Client: The target is an orphan protein from Glaciecola: MARKTALQTLLETHPNLVHSELCKVTSHVQREEDGWFVNTLLIVKSDVPFIFKRRKKYKNLESSVVNLTYYPEVKEIAGMEFETMKVVRIKVS

The starting design is an 85-residue minibinder: MSSSPRSIESLMNRALASGARFLEELAERAARRFSSDSRRARELERALSEVVEALEAYKRNGRNEKDRRRFKRALWEFLMILSPN

Computed backbone of the complex, before any changes:
């Protein structure tokens, strides 16, 4: 039996996660906040942002193709609720 | 019963129909909360300016797809600055 990958293990232990491959990034905005770099991606054919945080600057991904593992999150912003995607794993294709 | 999450398109449509004043009001309220964080206040001011510029370009250039993407991007950047962590 072949050993499970880290991705396979993650998906099996967190069934609410979605994995999407070959996502084309149309916008990447990076903003520093409280010692973190908050990354907001817009993806072709999606109207919701994909968000992840890192302690270090992340390279600009605009026009890149990425594989994303994520789950939906509702954020309250200025008294309004928006669906966003929280990215737990990203890999540049 | 409870409302569905708002789409970004509903905010874009509101700004097209009624102008950006409601976004300016949101920014004014947030700026009062950010008064001790001058960097975040400056980021908010720049983001609001870009939303207004992108909205006007979108309207001026016949609502083409390139300007729509700029407007959507600008609006998300603005909202993310308003967002609590």

Where do they meet?

Consultant: Mainly on the target's strands. The binder's fourth helix lies against target Val29, Leu42, Ile51 and Ile77, while its opening loop and first helix meet target Met80 and Phe82. All structures and binding verdicts here are computed, not measured.

Client: What does the binder mutant p.Arg73Lys+p.Pro84Val do?

Consultant: Arg73 hydrogen-bonds to target Ser27 and pairs with target Glu62; Pro84 grazes target Glu76. Predicted affinity is about unchanged, so the start remains the incumbent. Lys73 rests against target Ser27 and Leu42 without those polar bonds. Val84 meets target Glu33, which loses its salt bridge to binder Arg40. Gains and losses may cancel.

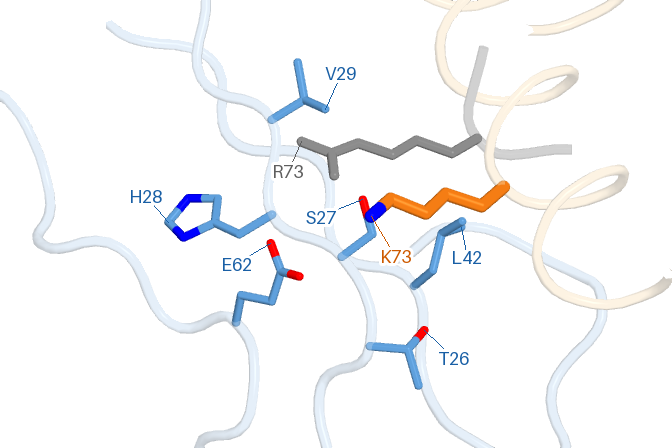
The p.Arg73Lys replacement near target Ser27, Leu42 and Glu62, with the old side chain gray, the new orange and the target blue. These views use one predicted model apiece and draw its polar contacts as dashes; the discussion ignores those that don't recur across predictions.

Client: And p.Leu82Met+p.Pro84Val?

Consultant: Leu82, in helix four, brushes target Ile77 and Ala78, and Pro84 skims target Glu76. Computed binding goes down. Met82 takes over target Ala78 from binder Leu26, and Val84 finds no lasting partner. The longer methionine may disturb nearby packing, though it is not tested alone.

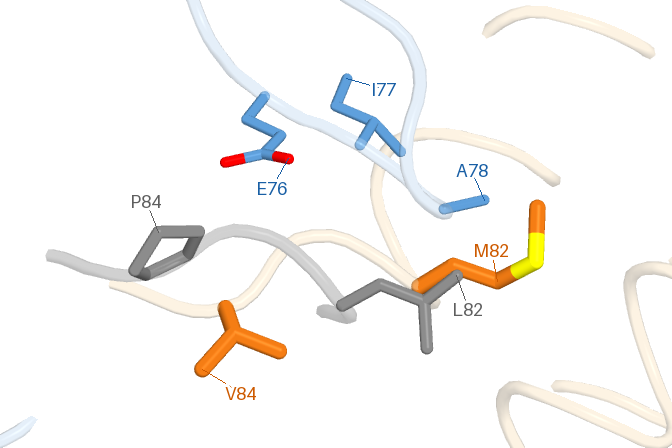
The p.Leu82Met+p.Pro84Val replacements beside target Glu76, Ile77 and Ala78.

Client: What about p.Trp76Phe+p.Glu77Gln?

Consultant: Trp76 lies against target Leu42, Pro49 and Phe82, and Glu77 against target Val29. Predicted affinity falls sharply. Phe76 gains target Val48 but misses Phe82, while Gln77 replaces binder Arg73 as hydrogen-bond partner of target Ser27. The smaller ring may span this hydrophobic patch poorly, but either replacement could be responsible.

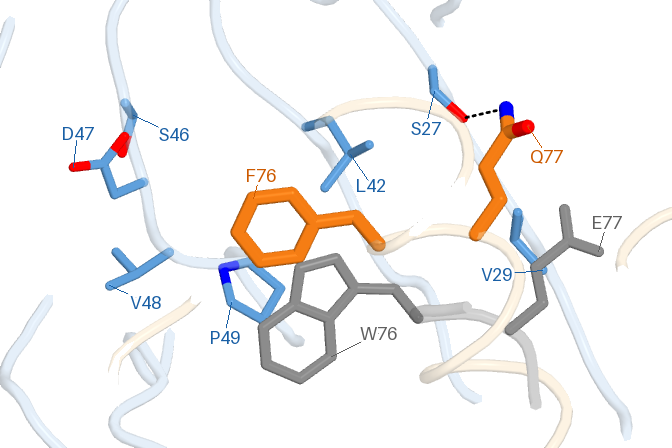
The p.Trp76Phe+p.Glu77Gln replacements with target Ser27, Val29, Leu42 and Pro49.

Client: And p.Arg73Lys alone?

Consultant: Arg73 bonds to target Ser27 and Glu62. Computed binding holds about level, and the incumbent stays. Lysine still touches target Ser27 but makes neither bond, suggesting that both are dispensable.

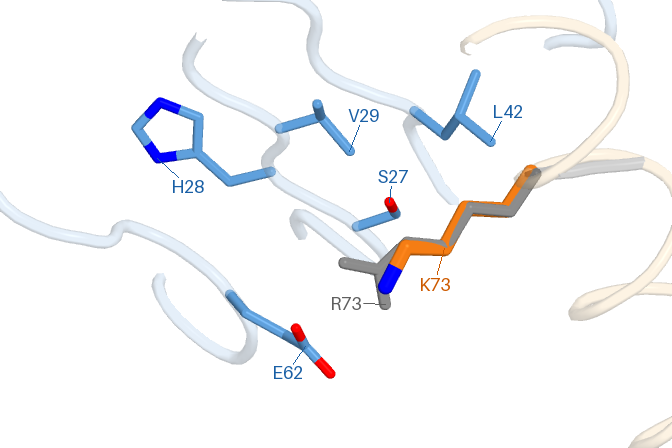
The p.Arg73Lys replacement near target Ser27 and Glu62.

Client: How does p.Arg6Ile fare?

Consultant: Arg6, in the opening loop, covers target Met80 and Phe82 and shares a backbone hydrogen bond with target Glu81. Predicted affinity decreases. Isoleucine keeps all of this, so the local contacts offer no explanation, although binder Leu26 leaves target Ala78.

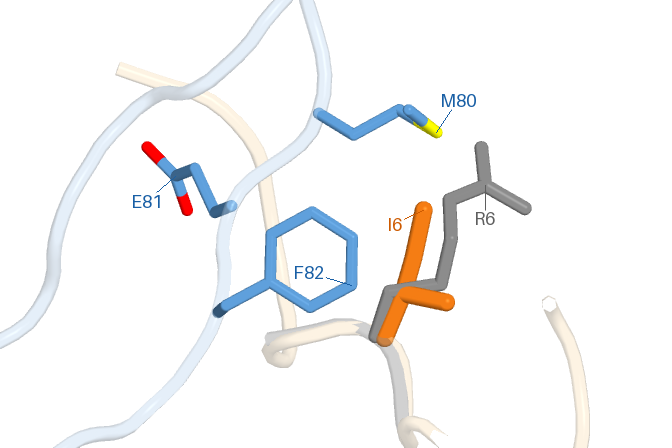
The p.Arg6Ile replacement beside target Met80, Glu81 and Phe82.

Client: What happens with p.Ile8Phe?

Consultant: Ile8, in helix one, only grazes target Asp47. The mutant is expected to be a much weaker binder. Phe8 brushes target Phe82, which loses binder Trp76, so the added bulk may disrupt that aromatic packing.

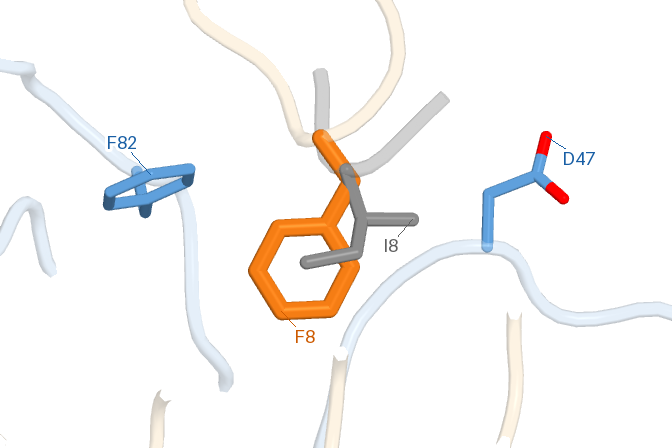
The p.Ile8Phe replacement near target Asp47 and Phe82.

Client: And p.Leu11Phe+p.Met80Ile?

Consultant: Leu11 sits on target Met80 and Phe82; the binder's own Met80 reaches target Ile51 and Lys75. Computed binding goes down steeply. Phe11 keeps its partners, but Ile80 meets only target Thr40, and binder Arg73 loses its polar bonds. Branched isoleucine may lack the reach, though the two effects cannot be separated.

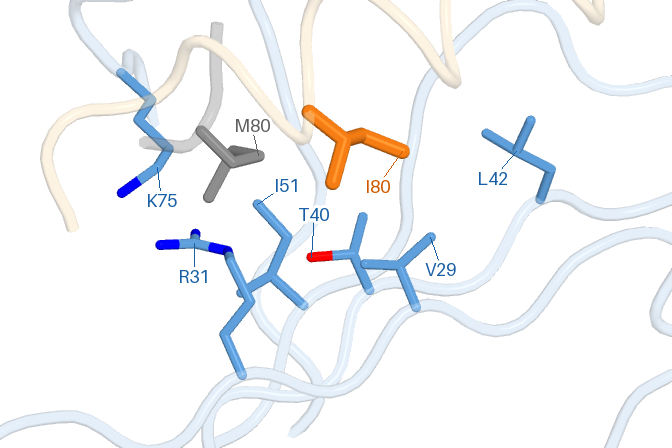
The p.Met80Ile replacement among target Thr40, Ile51 and Lys75.

Client: What of p.Pro5Ser?

Consultant: Pro5 leans on target Phe82 and Glu83. This mutant is inferior by the score. Serine holds no steady contact, and binder Arg6 slips off target Met80 and Phe82. A small polar side chain probably offers too little surface to seat the loop.

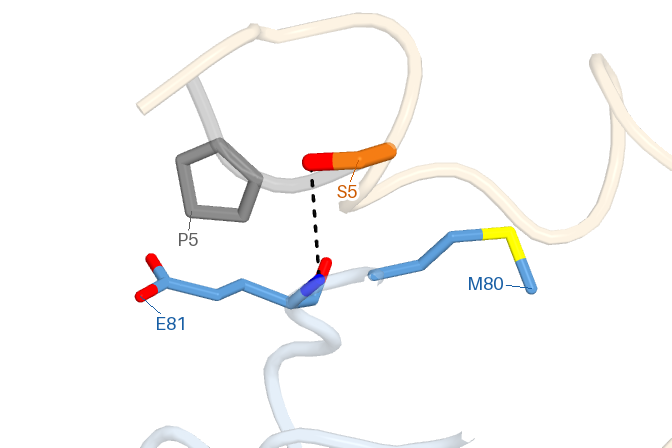
The p.Pro5Ser replacement near target Met80 and Glu81, with the old binder overlaid on the new pose.

Client: And p.Lys72Tyr+p.Trp76Arg?

Consultant: Lys72 forms a salt bridge with target Asp47, and Trp76 covers target Leu42, Pro49 and Phe82. Predicted affinity decreases greatly. The binder cannot be placed reliably, so its new contacts are unknown. Losing a charge pair and putting arginine on a hydrophobic patch are both plausible causes.

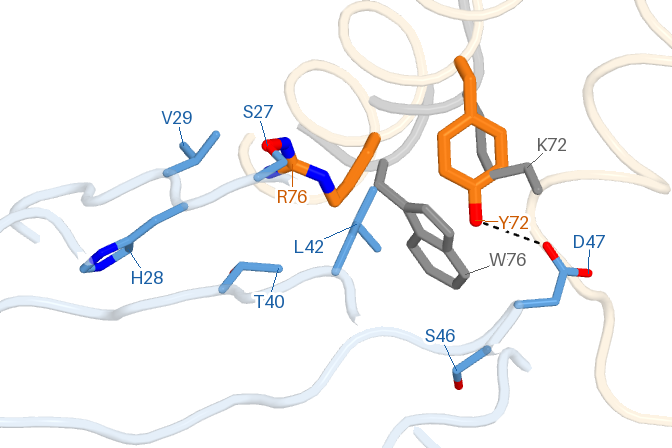
The p.Lys72Tyr+p.Trp76Arg replacements with target Leu42 and Asp47.

Client: What does p.Arg69Ile do?

Consultant: Arg69, in helix four, has no stable partner on the target. Predicted affinity rises, and this mutant becomes the incumbent. Ile69 settles against target Thr26, probably adding nonpolar contact with its methyl group. Binder Arg73 loses its bridge to target Glu62, which again looks dispensable.

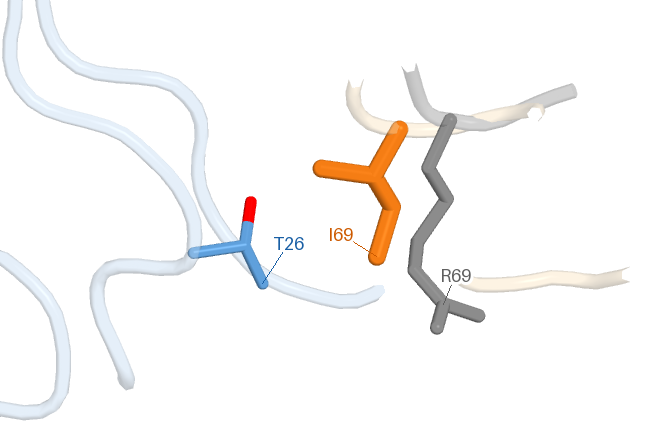
The p.Arg69Ile replacement beside target Thr26.

Client: With Ile69 carried forward, how about p.Glu43Phe?

Consultant: Glu43, in helix three, forms a salt bridge with target Arg31. Computed binding goes down. Phe43 finds no steady partner, binder Ile81 leaves target Arg31, and binder Asn85 leaves target Glu33. The charge pair may organize this edge of the interface.

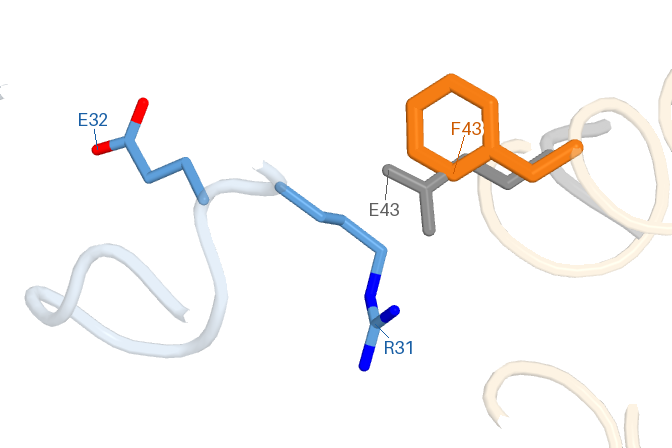
The p.Glu43Phe replacement near target Arg31 and Glu32.

Client: And p.Arg6Ile+p.Ser18Arg?

Consultant: Arg6 runs along target Met80 to Phe82, while Ser18, in helix one, makes no lasting contact. The mutant is expected to be a weaker binder. Ile6 keeps the old contacts, Arg18 adds none, and binder Met80 loses target Ile51. The cause is unclear, but the result echoes p.Arg6Ile alone.

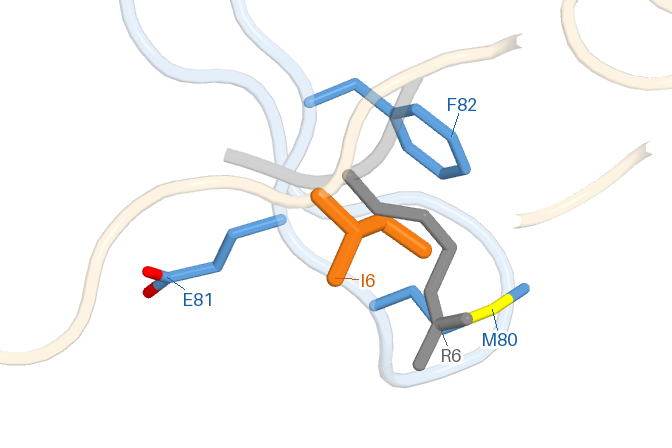
The p.Arg6Ile replacement against target Met80, Glu81 and Phe82.

Client: What about p.Asn85Tyr?

Consultant: Asn85, at the binder's tail, touches and hydrogen-bonds to target Glu33. Predicted affinity falls. Tyr85 instead makes a backbone hydrogen bond with target Lys75, apparently a poor exchange for the compact amide's contact.

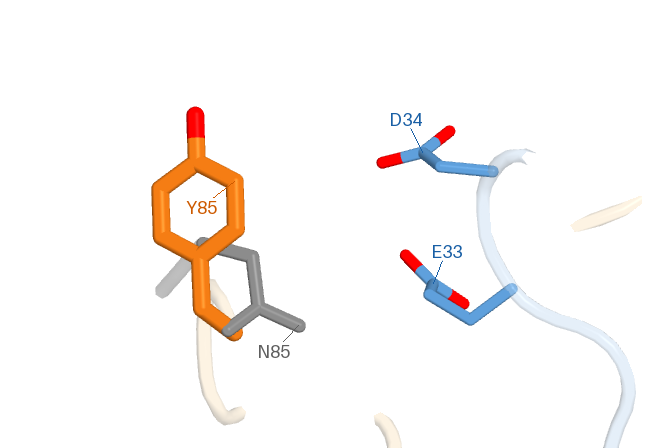
The p.Asn85Tyr replacement near target Glu33 and Asp34.

Client: And p.Pro5Arg+p.Glu9Leu?

Consultant: Pro5 rests on target Phe82 and Glu83, and Glu9 sits near the likewise negative target Asp47. Computed binding goes up, making this the incumbent. Arg5 lies against target Val74, Leu9 against target Asp47, and binder Ser83 gains a hydrogen bond to target Lys75. Relieved repulsion and new packing may both help; neither replacement is isolated.

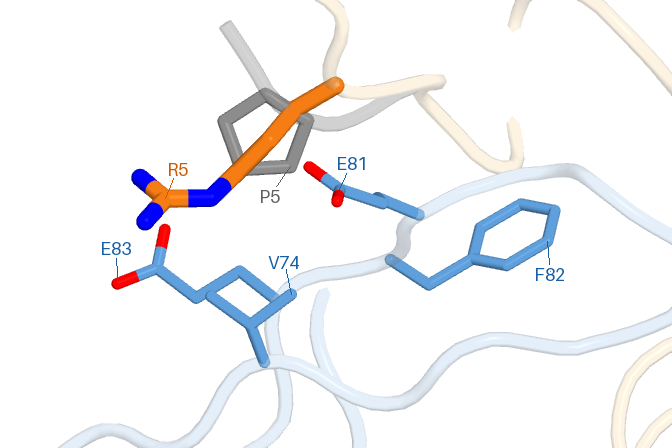
The p.Pro5Arg replacement with target Val74, Phe82 and Glu83.

Client: On that background, what does p.Lys72Glu+p.Met80Glu do?

Consultant: Lys72 touches target Leu42 and pairs with target Asp47. Binder Met80 contacts target Ile51 and Lys75, with a backbone hydrogen bond to target Arg31. The mutant is far inferior by the score, and no trustworthy pose emerges. Plausibly one glutamate repels target Asp47 while the other puts charge in a nonpolar spot.

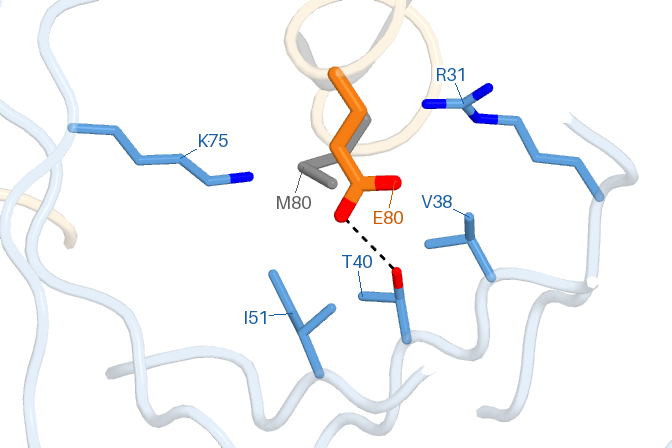
The p.Met80Glu replacement among target Arg31, Ile51 and Lys75.

Client: How about p.Leu79Ile?

Consultant: Leu79, in helix four, nestles against target Ile77 and Phe82. Predicted affinity falls a long way. Isoleucine keeps both partners, but binder Ile69 leaves target Thr26, and binder Ser83 loses its bond to target Lys75. Branching next to the backbone may shift how the helix sits.

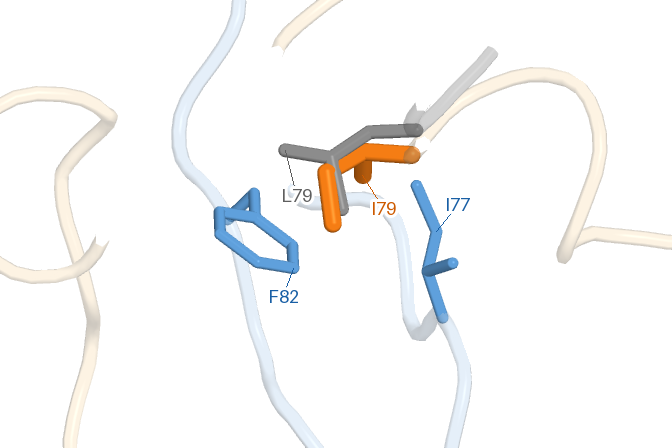
The p.Leu79Ile replacement beside target Ile77 and Phe82.

Client: And p.Ile8Phe on this incumbent?

Consultant: Ile8 now rests against target Asp47. Computed binding again goes down sharply. Phe8 only skims target Asp47 and Phe82, while binder Trp76 trades target Phe82 for Thr40 and Ile51. The repeated loss supports the idea that bulk here displaces the tryptophan.

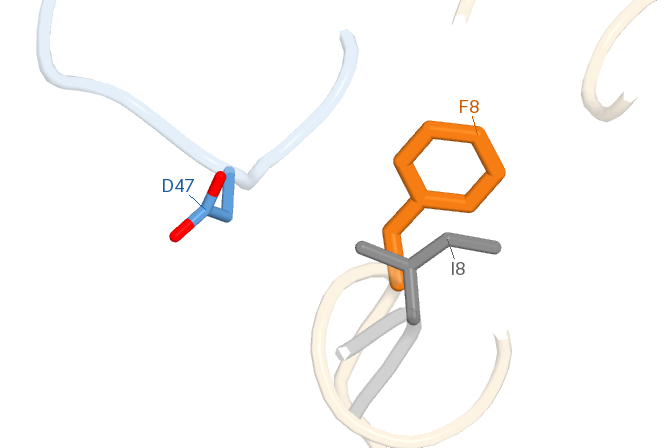
The p.Ile8Phe replacement beside target Asp47.

Client: What about p.Arg6Pro+p.Ile8Phe?

Consultant: Arg6 covers target Met80 and Phe82 and bonds to the backbone of target Glu81; Ile8 touches target Asp47. Predicted affinity decreases greatly. Both new residues make only glancing contact, and the backbone bond disappears, perhaps because proline has no amide hydrogen. Since p.Ile8Phe alone is very costly, proline's share is uncertain.

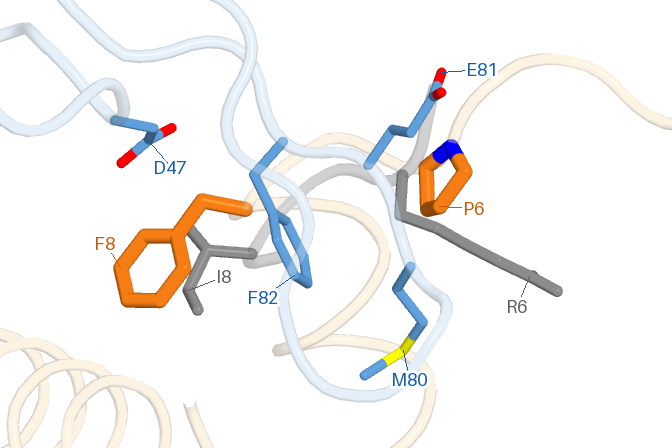
The p.Arg6Pro+p.Ile8Phe replacements near target Asp47, Glu81 and Phe82.

Client: And p.Met80Glu alone?

Consultant: Binder Met80 engages target Arg31, Ile51 and Lys75. The mutant is expected to be a far weaker binder. Glu80 swaps these contacts for a hydrogen bond to target Thr40, which probably cannot repay the lost packing and the cost of stripping water from a charge.

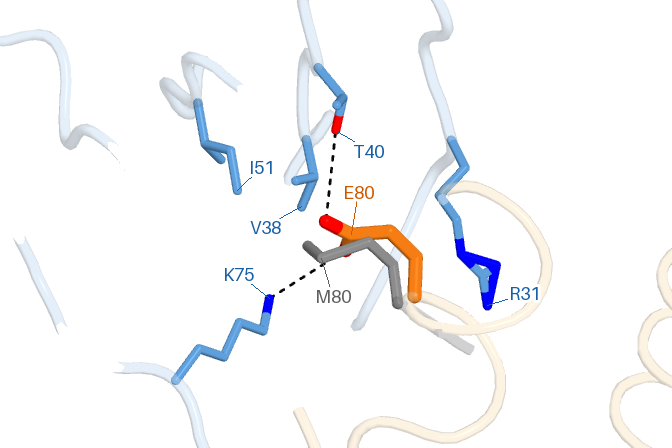
The p.Met80Glu replacement with target Thr40, Ile51 and Lys75.

Client: Which design comes out best?

Consultant: It is p.Pro5Arg+p.Glu9Leu+p.Arg69Ile, with higher predicted affinity than the start and a confidently modelled interface: MSSSRRSILSLMNRALASGARFLEELAERAARRFSSDSRRARELERALSEVVEALEAYKRNGRNEKDRIRFKRALWEFLMILSPN

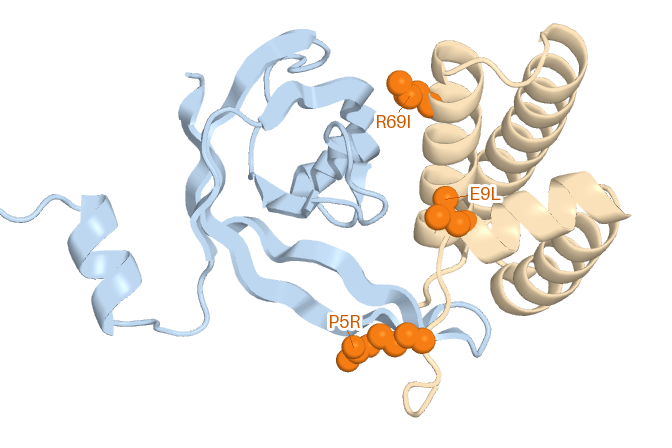
The whole final complex, with the target pale blue, the binder pale orange and the side chains changed from the start as orange spheres.

Client: So what does this target want from a binder?

Consultant: The predictions favor a closely fitted hydrophobic face on helix four: Trp76 on target Pro49 and Phe82, Leu79 on target Ile77 and Phe82, and a long, uncharged Met80 reaching target Ile51. Nonpolar Ile69 extends that face to target Thr26.

Near the binder's beginning, they favor Arg6 and Leu11 over target Met80 and Phe82, isoleucine at position 8, and Arg5 together with an uncharged Leu9. Around the rim, they favor complementary polar partners: Lys72 for target Asp47, Glu43 for target Arg31, and asparagine over tyrosine at position 85. Position 73 accepts arginine or lysine.

The things to avoid are an aromatic ring at binder position 8 or 43, serine at 5, isoleucine at 6 or 79, and negative charge at 80.